# Designing a minibinder for a pentatricopeptide repeat protein

The target is a pentatricopeptide repeat-containing protein from Pentapetalae.

Target sequence: MLLTEQFSNDYISSLCKQNMYNEALVAFDFLQNNTNFRIRPSTYAGLISACSSLRSLQLGRKVHDHILLSKCQPDVILQNHILNTYGKCGSLEDARMVFDEMPQRNVVSWTAMIARCSQNGPENECD

Starting binder, the first template: SKERERRLRRLRKRMIKILDAFGDAVREAKESGNDSDEELEKIMKRYAKRFAKVFKEYLKALQ

This is the structural model for those sequences.
Amino acid sequence: MLLTEQFSNDYISSLCKQNMYNEALVAFDFLQNNTNFRIRPSTYAGLISACSSLRSLQLGRKVHDHILLSKCQPDVILQNHILNTYGKCGSLEDARMVFDEMPQRNVVSWTAMIARCSQNGPENECD
Amino acid sequence: SKERERRLRRLRKRMIKILDAFGDAVREAKESGNDSDEELEKIMKRYAKRFAKVFKEYLKALQ
């Protein structure tokens, strides 16, 4: 990865690590519109987690769309971050779509879906 | 407002110039052979500090 690409990725990730979530997403938007750099999977994970922390479905969808249009093939870890973000943002439909399209699922994937089904009512089990 | 839009545009241009200058500094270091990990890290830290300062003003103007 070019040093200039590392700069952009490291700056965004640094903001995420400082819990500066809005700032990280603004930096993502600026750098994506004004430079040409490849976003690494860990940076996407930070951005998706920022969207979860902000409870912003709109921003979560924006980052997810960017992942899908990129040449980044998300692994199960990144896909679980996306699943969790949609669940925390209250979009069970988006969460279900991600879950259904995952080529690999692990205990974390199944646990996240069960937890989100529980959140939709006081008596809930997703069985 | 038009004044806020002019400030945002100026700050965006400033940030783009800093990113371009960073790319130029890295290229010049590599072409001159002065591209040890320590030297490249110094260049990155210098331009990251410059970028962050302008980015903070950009965030304020977005408010």

All structures, and the effect of every swap, are inferred from computed predictions rather than measured.

## 1. G23L

What happens when the binder's G23, which only grazes target T4 from helix 1, becomes leucine?

The swap is expected to reduce affinity, and the template keeps its glycine. L23 does rest against T4, so an added contact is not necessarily a gain. The larger side chain may crowd this spot.

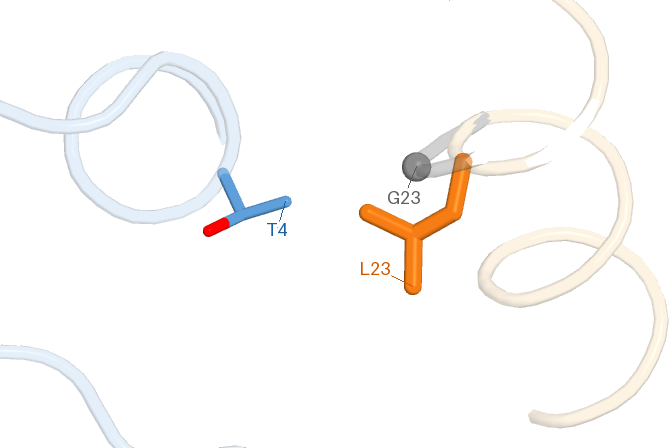
G23L beside target T4, with the old side chain in gray, the new one in orange and the target in blue. Throughout, dashed lines are the polar contacts of just the one model drawn; a bond that most other predictions lack is treated as absent in the text.

## 2. L19T

On helix 1, the binder's L19 lies against target F7 and L31. How does threonine fare in its place?

It is predicted to be strongly deleterious, so L19 stays. The mutant cannot be placed reliably on the target. Threonine is shorter and more polar, and probably leaves these two hydrophobic residues poorly covered.

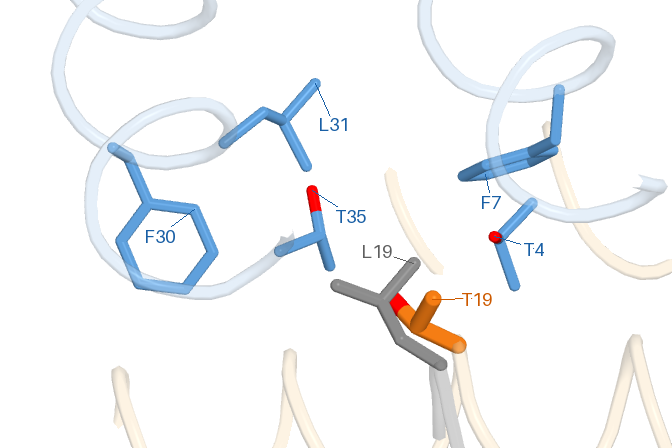
L19T among target T4, F7, F30, L31 and T35.

## 3. F51Y

The binder's F51, on helix 2, meets three target rings: F7, Y11 and F30. What does adding a hydroxyl do?

The calculation heavily disfavors tyrosine, and the swap is dropped. No convincing bound arrangement emerges. A likely reason is that the hydroxyl would be buried among the rings, short of room or of a hydrogen-bond partner.

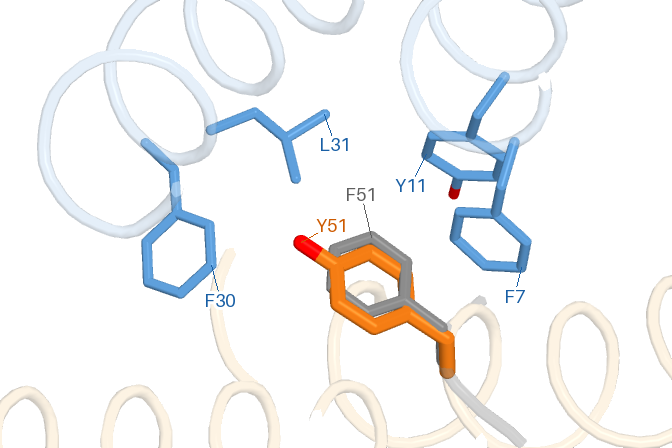
F51Y, overlaid on the template's pose, with target F7, Y11, F30 and L31.

## 4. R12Q

R12, on the binder's first helix, leans on target F30. Does switching to uncharged glutamine matter?

The swap is predicted to be neutral, and the template is unchanged. Q12 still touches F30, while binder F51 picks up target L31. The contact with F30 apparently does not depend on a positive charge.

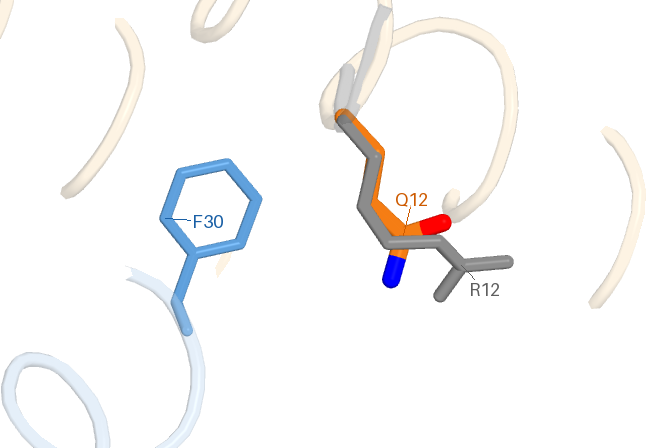
R12Q next to target F30.

## 5. Y58H

Late in helix 2, the binder's Y58 covers target V26. What is the effect of a histidine ring here?

This mutant is far inferior by the score and is set aside. H58 makes no lasting contact with the target, although binder F51 gains target L31. The smaller, more polar ring seems unable to cover the valine as tyrosine does.

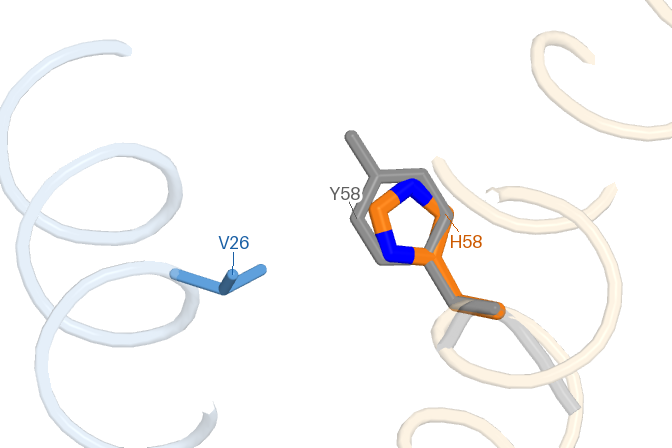
Y58H with target V26.

## 6. L62F

The binder's L62, near the end of helix 2, also touches target V26. How does phenylalanine compare?

It is computed to be highly unfavorable, so leucine remains. F62 still reaches V26. Elsewhere, binder F51 gains target L31 and binder L40 loses target L3. The ring may shift the whole helix, but these contacts do not clearly explain so large an effect.

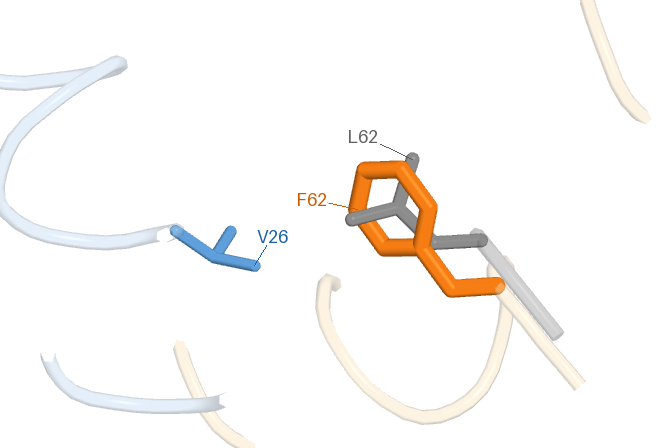
L62F alongside target V26.

## 7. L19R

What if the binder's L19, the partner of target F7 and L31, is exchanged for arginine?

Affinity is expected to fall sharply, and the swap is not kept. The prediction finds no dependable position for the binder. Arginine has length to spare, but it would bring a charge into a hydrophobic patch, where giving up its surrounding water is probably costly.

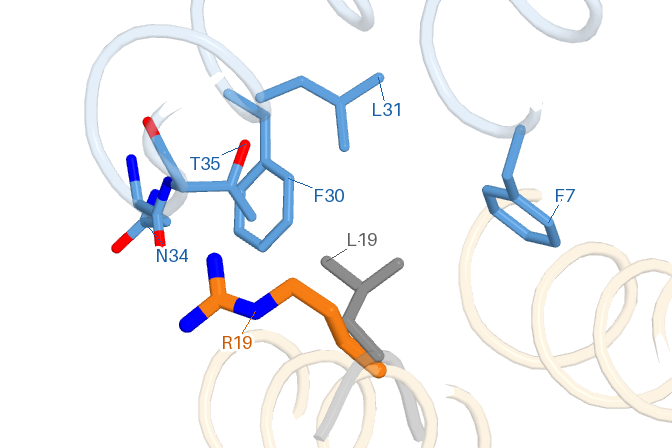
L19R, overlaid on the template's pose, with target F7, F30, L31, N34 and T35.

## 8. F22Y

From helix 1, the binder's F22 contacts target L3, T4 and F7. How does this site respond to tyrosine?

The swap is disfavored by the calculation, and F22 stays. Y22 retains T4 and F7 but loses L3. That target leucine also parts from binder L40 and meets binder R27 instead. The extra hydroxyl appears to disturb the fit around L3.

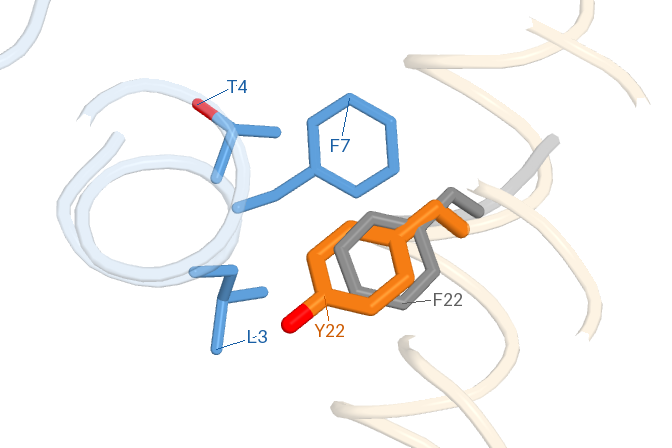
F22Y with target L3, T4 and F7.

## 9. A52W

The binder's small A52, on helix 2, sits against target Y11. What comes of putting tryptophan there?

The result is computed to be very unfavorable, leaving the template as it is. No reliable complex is predicted. Aromatic rings can stack well, but where a methyl group already reaches Y11, there is probably no room for an indole.

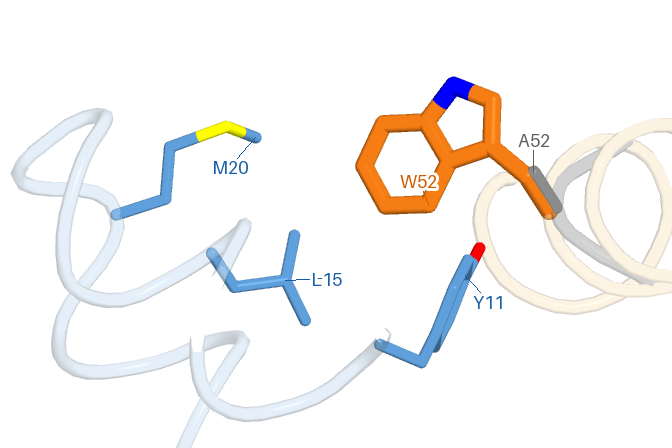
A52W near target Y11, L15 and M20.

## 10. L19I

Isoleucine has the same atoms as leucine, branched differently. How does it do at binder position 19, where leucine meets target F7 and L31?

The mutant is inferior by the score and is not carried forward. I19 touches target T35 and loses both original partners. Being hydrophobic seems insufficient here, since branching closer to the backbone puts the bulk in a different place.

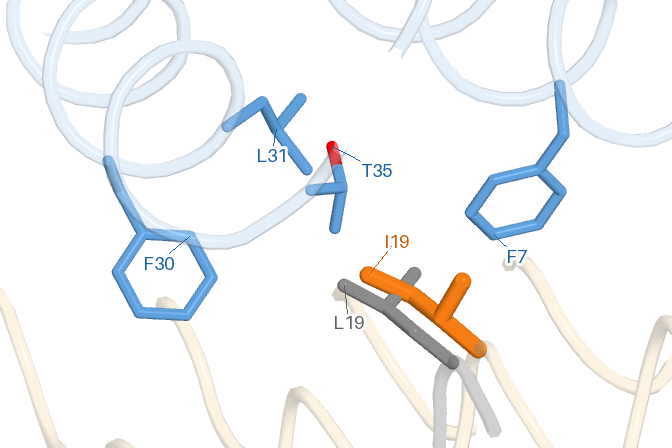
L19I amid target F7, F30, L31 and T35.

## 11. A48Q

A48, on the binder's second helix, touches target F7. What does the longer, polar glutamine change?

The swap is expected to enhance affinity, and this mutant becomes the template. Q48 stays against F7 and forms a hydrogen bond to its backbone, which plausibly explains the gain. Binder F51 also reaches target L31, but that contact has appeared in neutral and unfavorable mutants too.

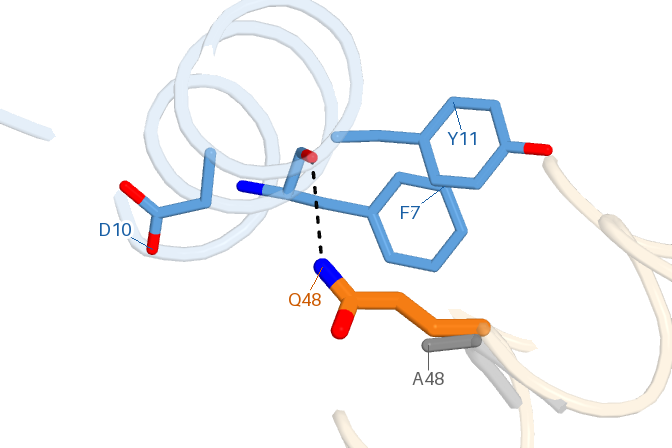
A48Q with target F7, D10 and Y11.

## 12. L19A

With Q48 in the template, what follows from trimming the binder's L19, which contacts target F7 and L31, to alanine?

The calculation strongly disfavors it, so the A48Q template stands. The binder has no well-defined placement on the target. Alanine suits helices well, which suggests that the cost comes from losing leucine's hydrophobic bulk.

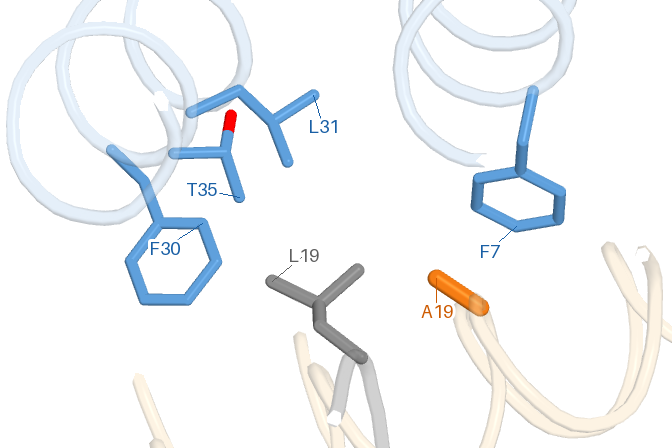
L19A among target F7, F30, L31 and T35.

## 13. R12W

The binder's R12 rests on the ring of target F30. How does tryptophan compare as its partner?

It is predicted to be deleterious, and arginine is retained. W12 keeps F30 and adds target N34, so the contacts alone do not account for the result. The rigid ring may fit less comfortably than flexible arginine or glutamine.

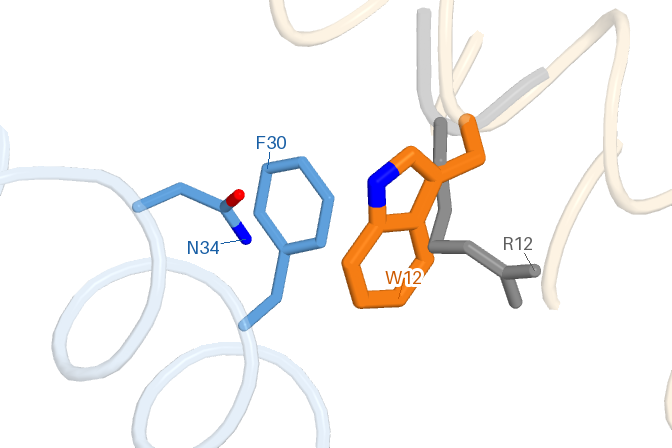
R12W beside target F30 and N34.

## 14. A52L

Leucine lies between alanine and tryptophan in size. What does it do in place of the binder's A52, against target Y11?

The swap is expected to reduce affinity greatly and is discarded. As with tryptophan, the prediction settles on no trustworthy complex. Both an aromatic and an aliphatic side chain fare badly, pointing to size as the likely problem.

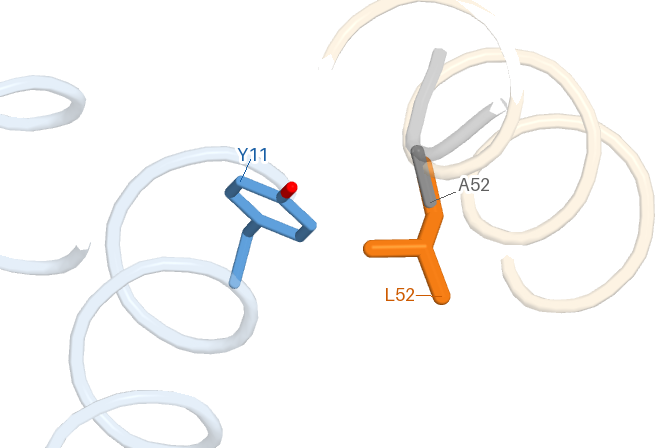
A52L facing target Y11.

## 15. F22W

What happens if the binder's F22, in contact with target L3, T4 and F7, grows into tryptophan?

By the score, this mutant is much inferior, and phenylalanine stays. W22 touches the same target residues, but binder Q48 loses its hydrogen bond to the F7 backbone. The larger ring may nudge the two proteins out of alignment. Together with F22Y, this suggests a space sized for phenylalanine.

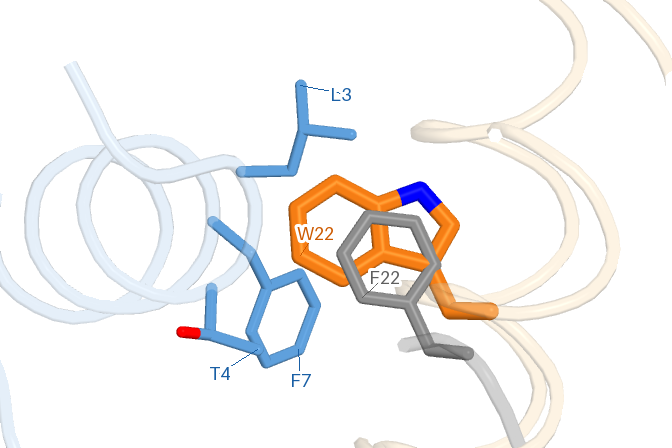
F22W with target L3, T4 and F7.

## 16. M15E

On helix 1, the binder's M15 lies against target F30. How does glutamate, of similar length, fare?

It is computed to be severely unfavorable, so M15 remains. The mutant's position on the target becomes uncertain. Methionine offers the aromatic ring a pliable, nonpolar surface, whereas a carboxylate probably loses water there with nothing to offset its charge.

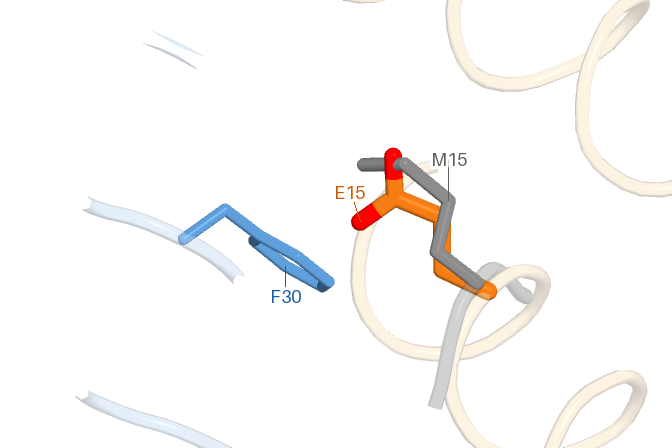
M15E, overlaid on the template's pose, with target F30.

## 17. A52G

The binder's A52 has only a methyl side chain to set against target Y11. What does removing it do?

Glycine is favored by the calculation, making A48Q/A52G the template. G52 only brushes Y11. Although glycine usually destabilizes a helix, the extra room may let Y11 settle more easily against binder F51 and F55. That reading also fits the results for leucine and tryptophan.

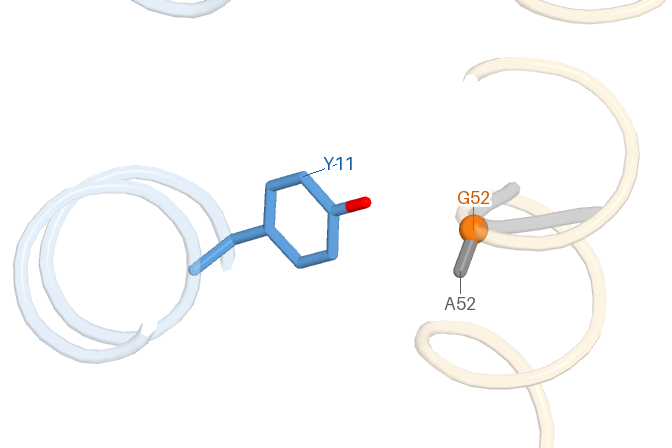
A52G opposite target Y11.

## 18. E5R

Early in helix 1, the binder's E5 has no consistent contact with the target. Does reversing its charge have an effect?

Predicted affinity is essentially unchanged, and the template keeps E5. R5 finds no steady partner either, so the position is probably too far from the target for its charge to matter.

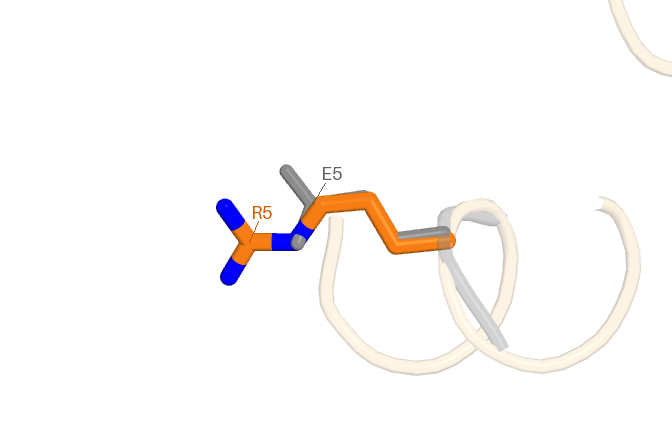
E5R, with no target residue near enough to be drawn.

## 19. M44K

In the current template, M44 on helix 2 contacts target L3, Q6 and F7. What does lysine do here?

The swap is predicted to be neutral and is not adopted. K44 preserves those contacts, presumably through its long hydrocarbon stem, and adds a salt bridge to target D10. Such pairs often yield little near the surface, because water already accommodates both charges well.

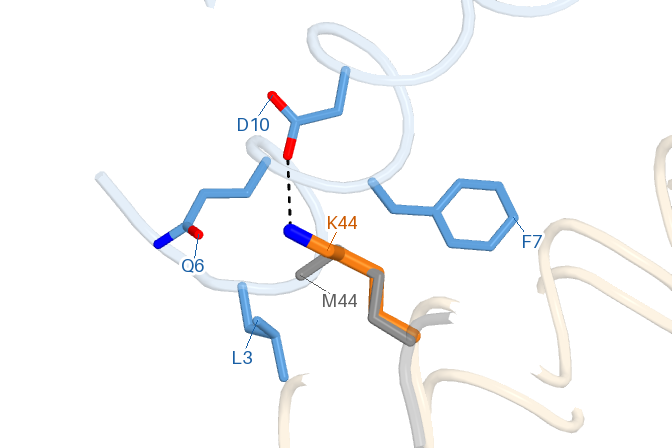
M44K with target L3, Q6, F7 and D10.

## The final design

The best design overall is A48Q/A52G, which is expected to have higher affinity than the starting binder.

Final sequence: SKERERRLRRLRKRMIKILDAFGDAVREAKESGNDSDEELEKIMKRYQKRFGKVFKEYLKALQ

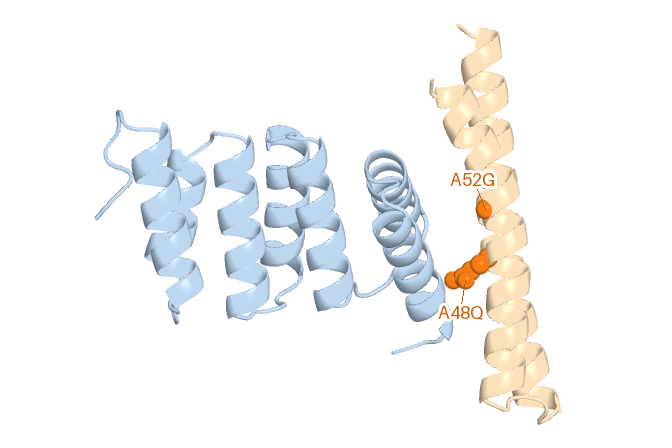
The whole final complex, with the target in pale blue, the binder in pale orange and the A48Q/A52G swaps as orange spheres.

## What this target wants from a binder

The predictions favor a largely hydrophobic binder face, spread over two helices and closely fitted to the target. At its center, binder position 19 does best with leucine against target F7 and L31, while shorter, charged or differently branched side chains all fare worse. Phenylalanine is preferred at binder position 22, against target L3, T4 and F7, and at position 51, against target F7, Y11, F30 and L31. Even an added hydroxyl is disfavored at both.

Around this center, the calculation prefers methionine to glutamate at binder position 15, beside target F30, and tyrosine to histidine at 58, over target V26. It also prefers leucine to phenylalanine at 62, although L62 is not among the final design's steady contacts. Binder I16, V26, L40, F55 and L59 touch the target too, but no swap tests their preferences.

The predicted gains come from glutamine at binder position 48, which hydrogen-bonds to the backbone of target F7, and glycine at 52, which seems to leave room for target Y11. There is some freedom elsewhere, as the binder tolerates arginine at 5, glutamine at 12 and lysine at 44.

The predictions argue against putting charge at binder positions 15 and 19, and against bulky replacements at 12, 22, 23, 52 and 62. They favor preserving the close hydrophobic fit, leaving space beside target Y11 and offering a hydrogen bond to the target's backbone at F7.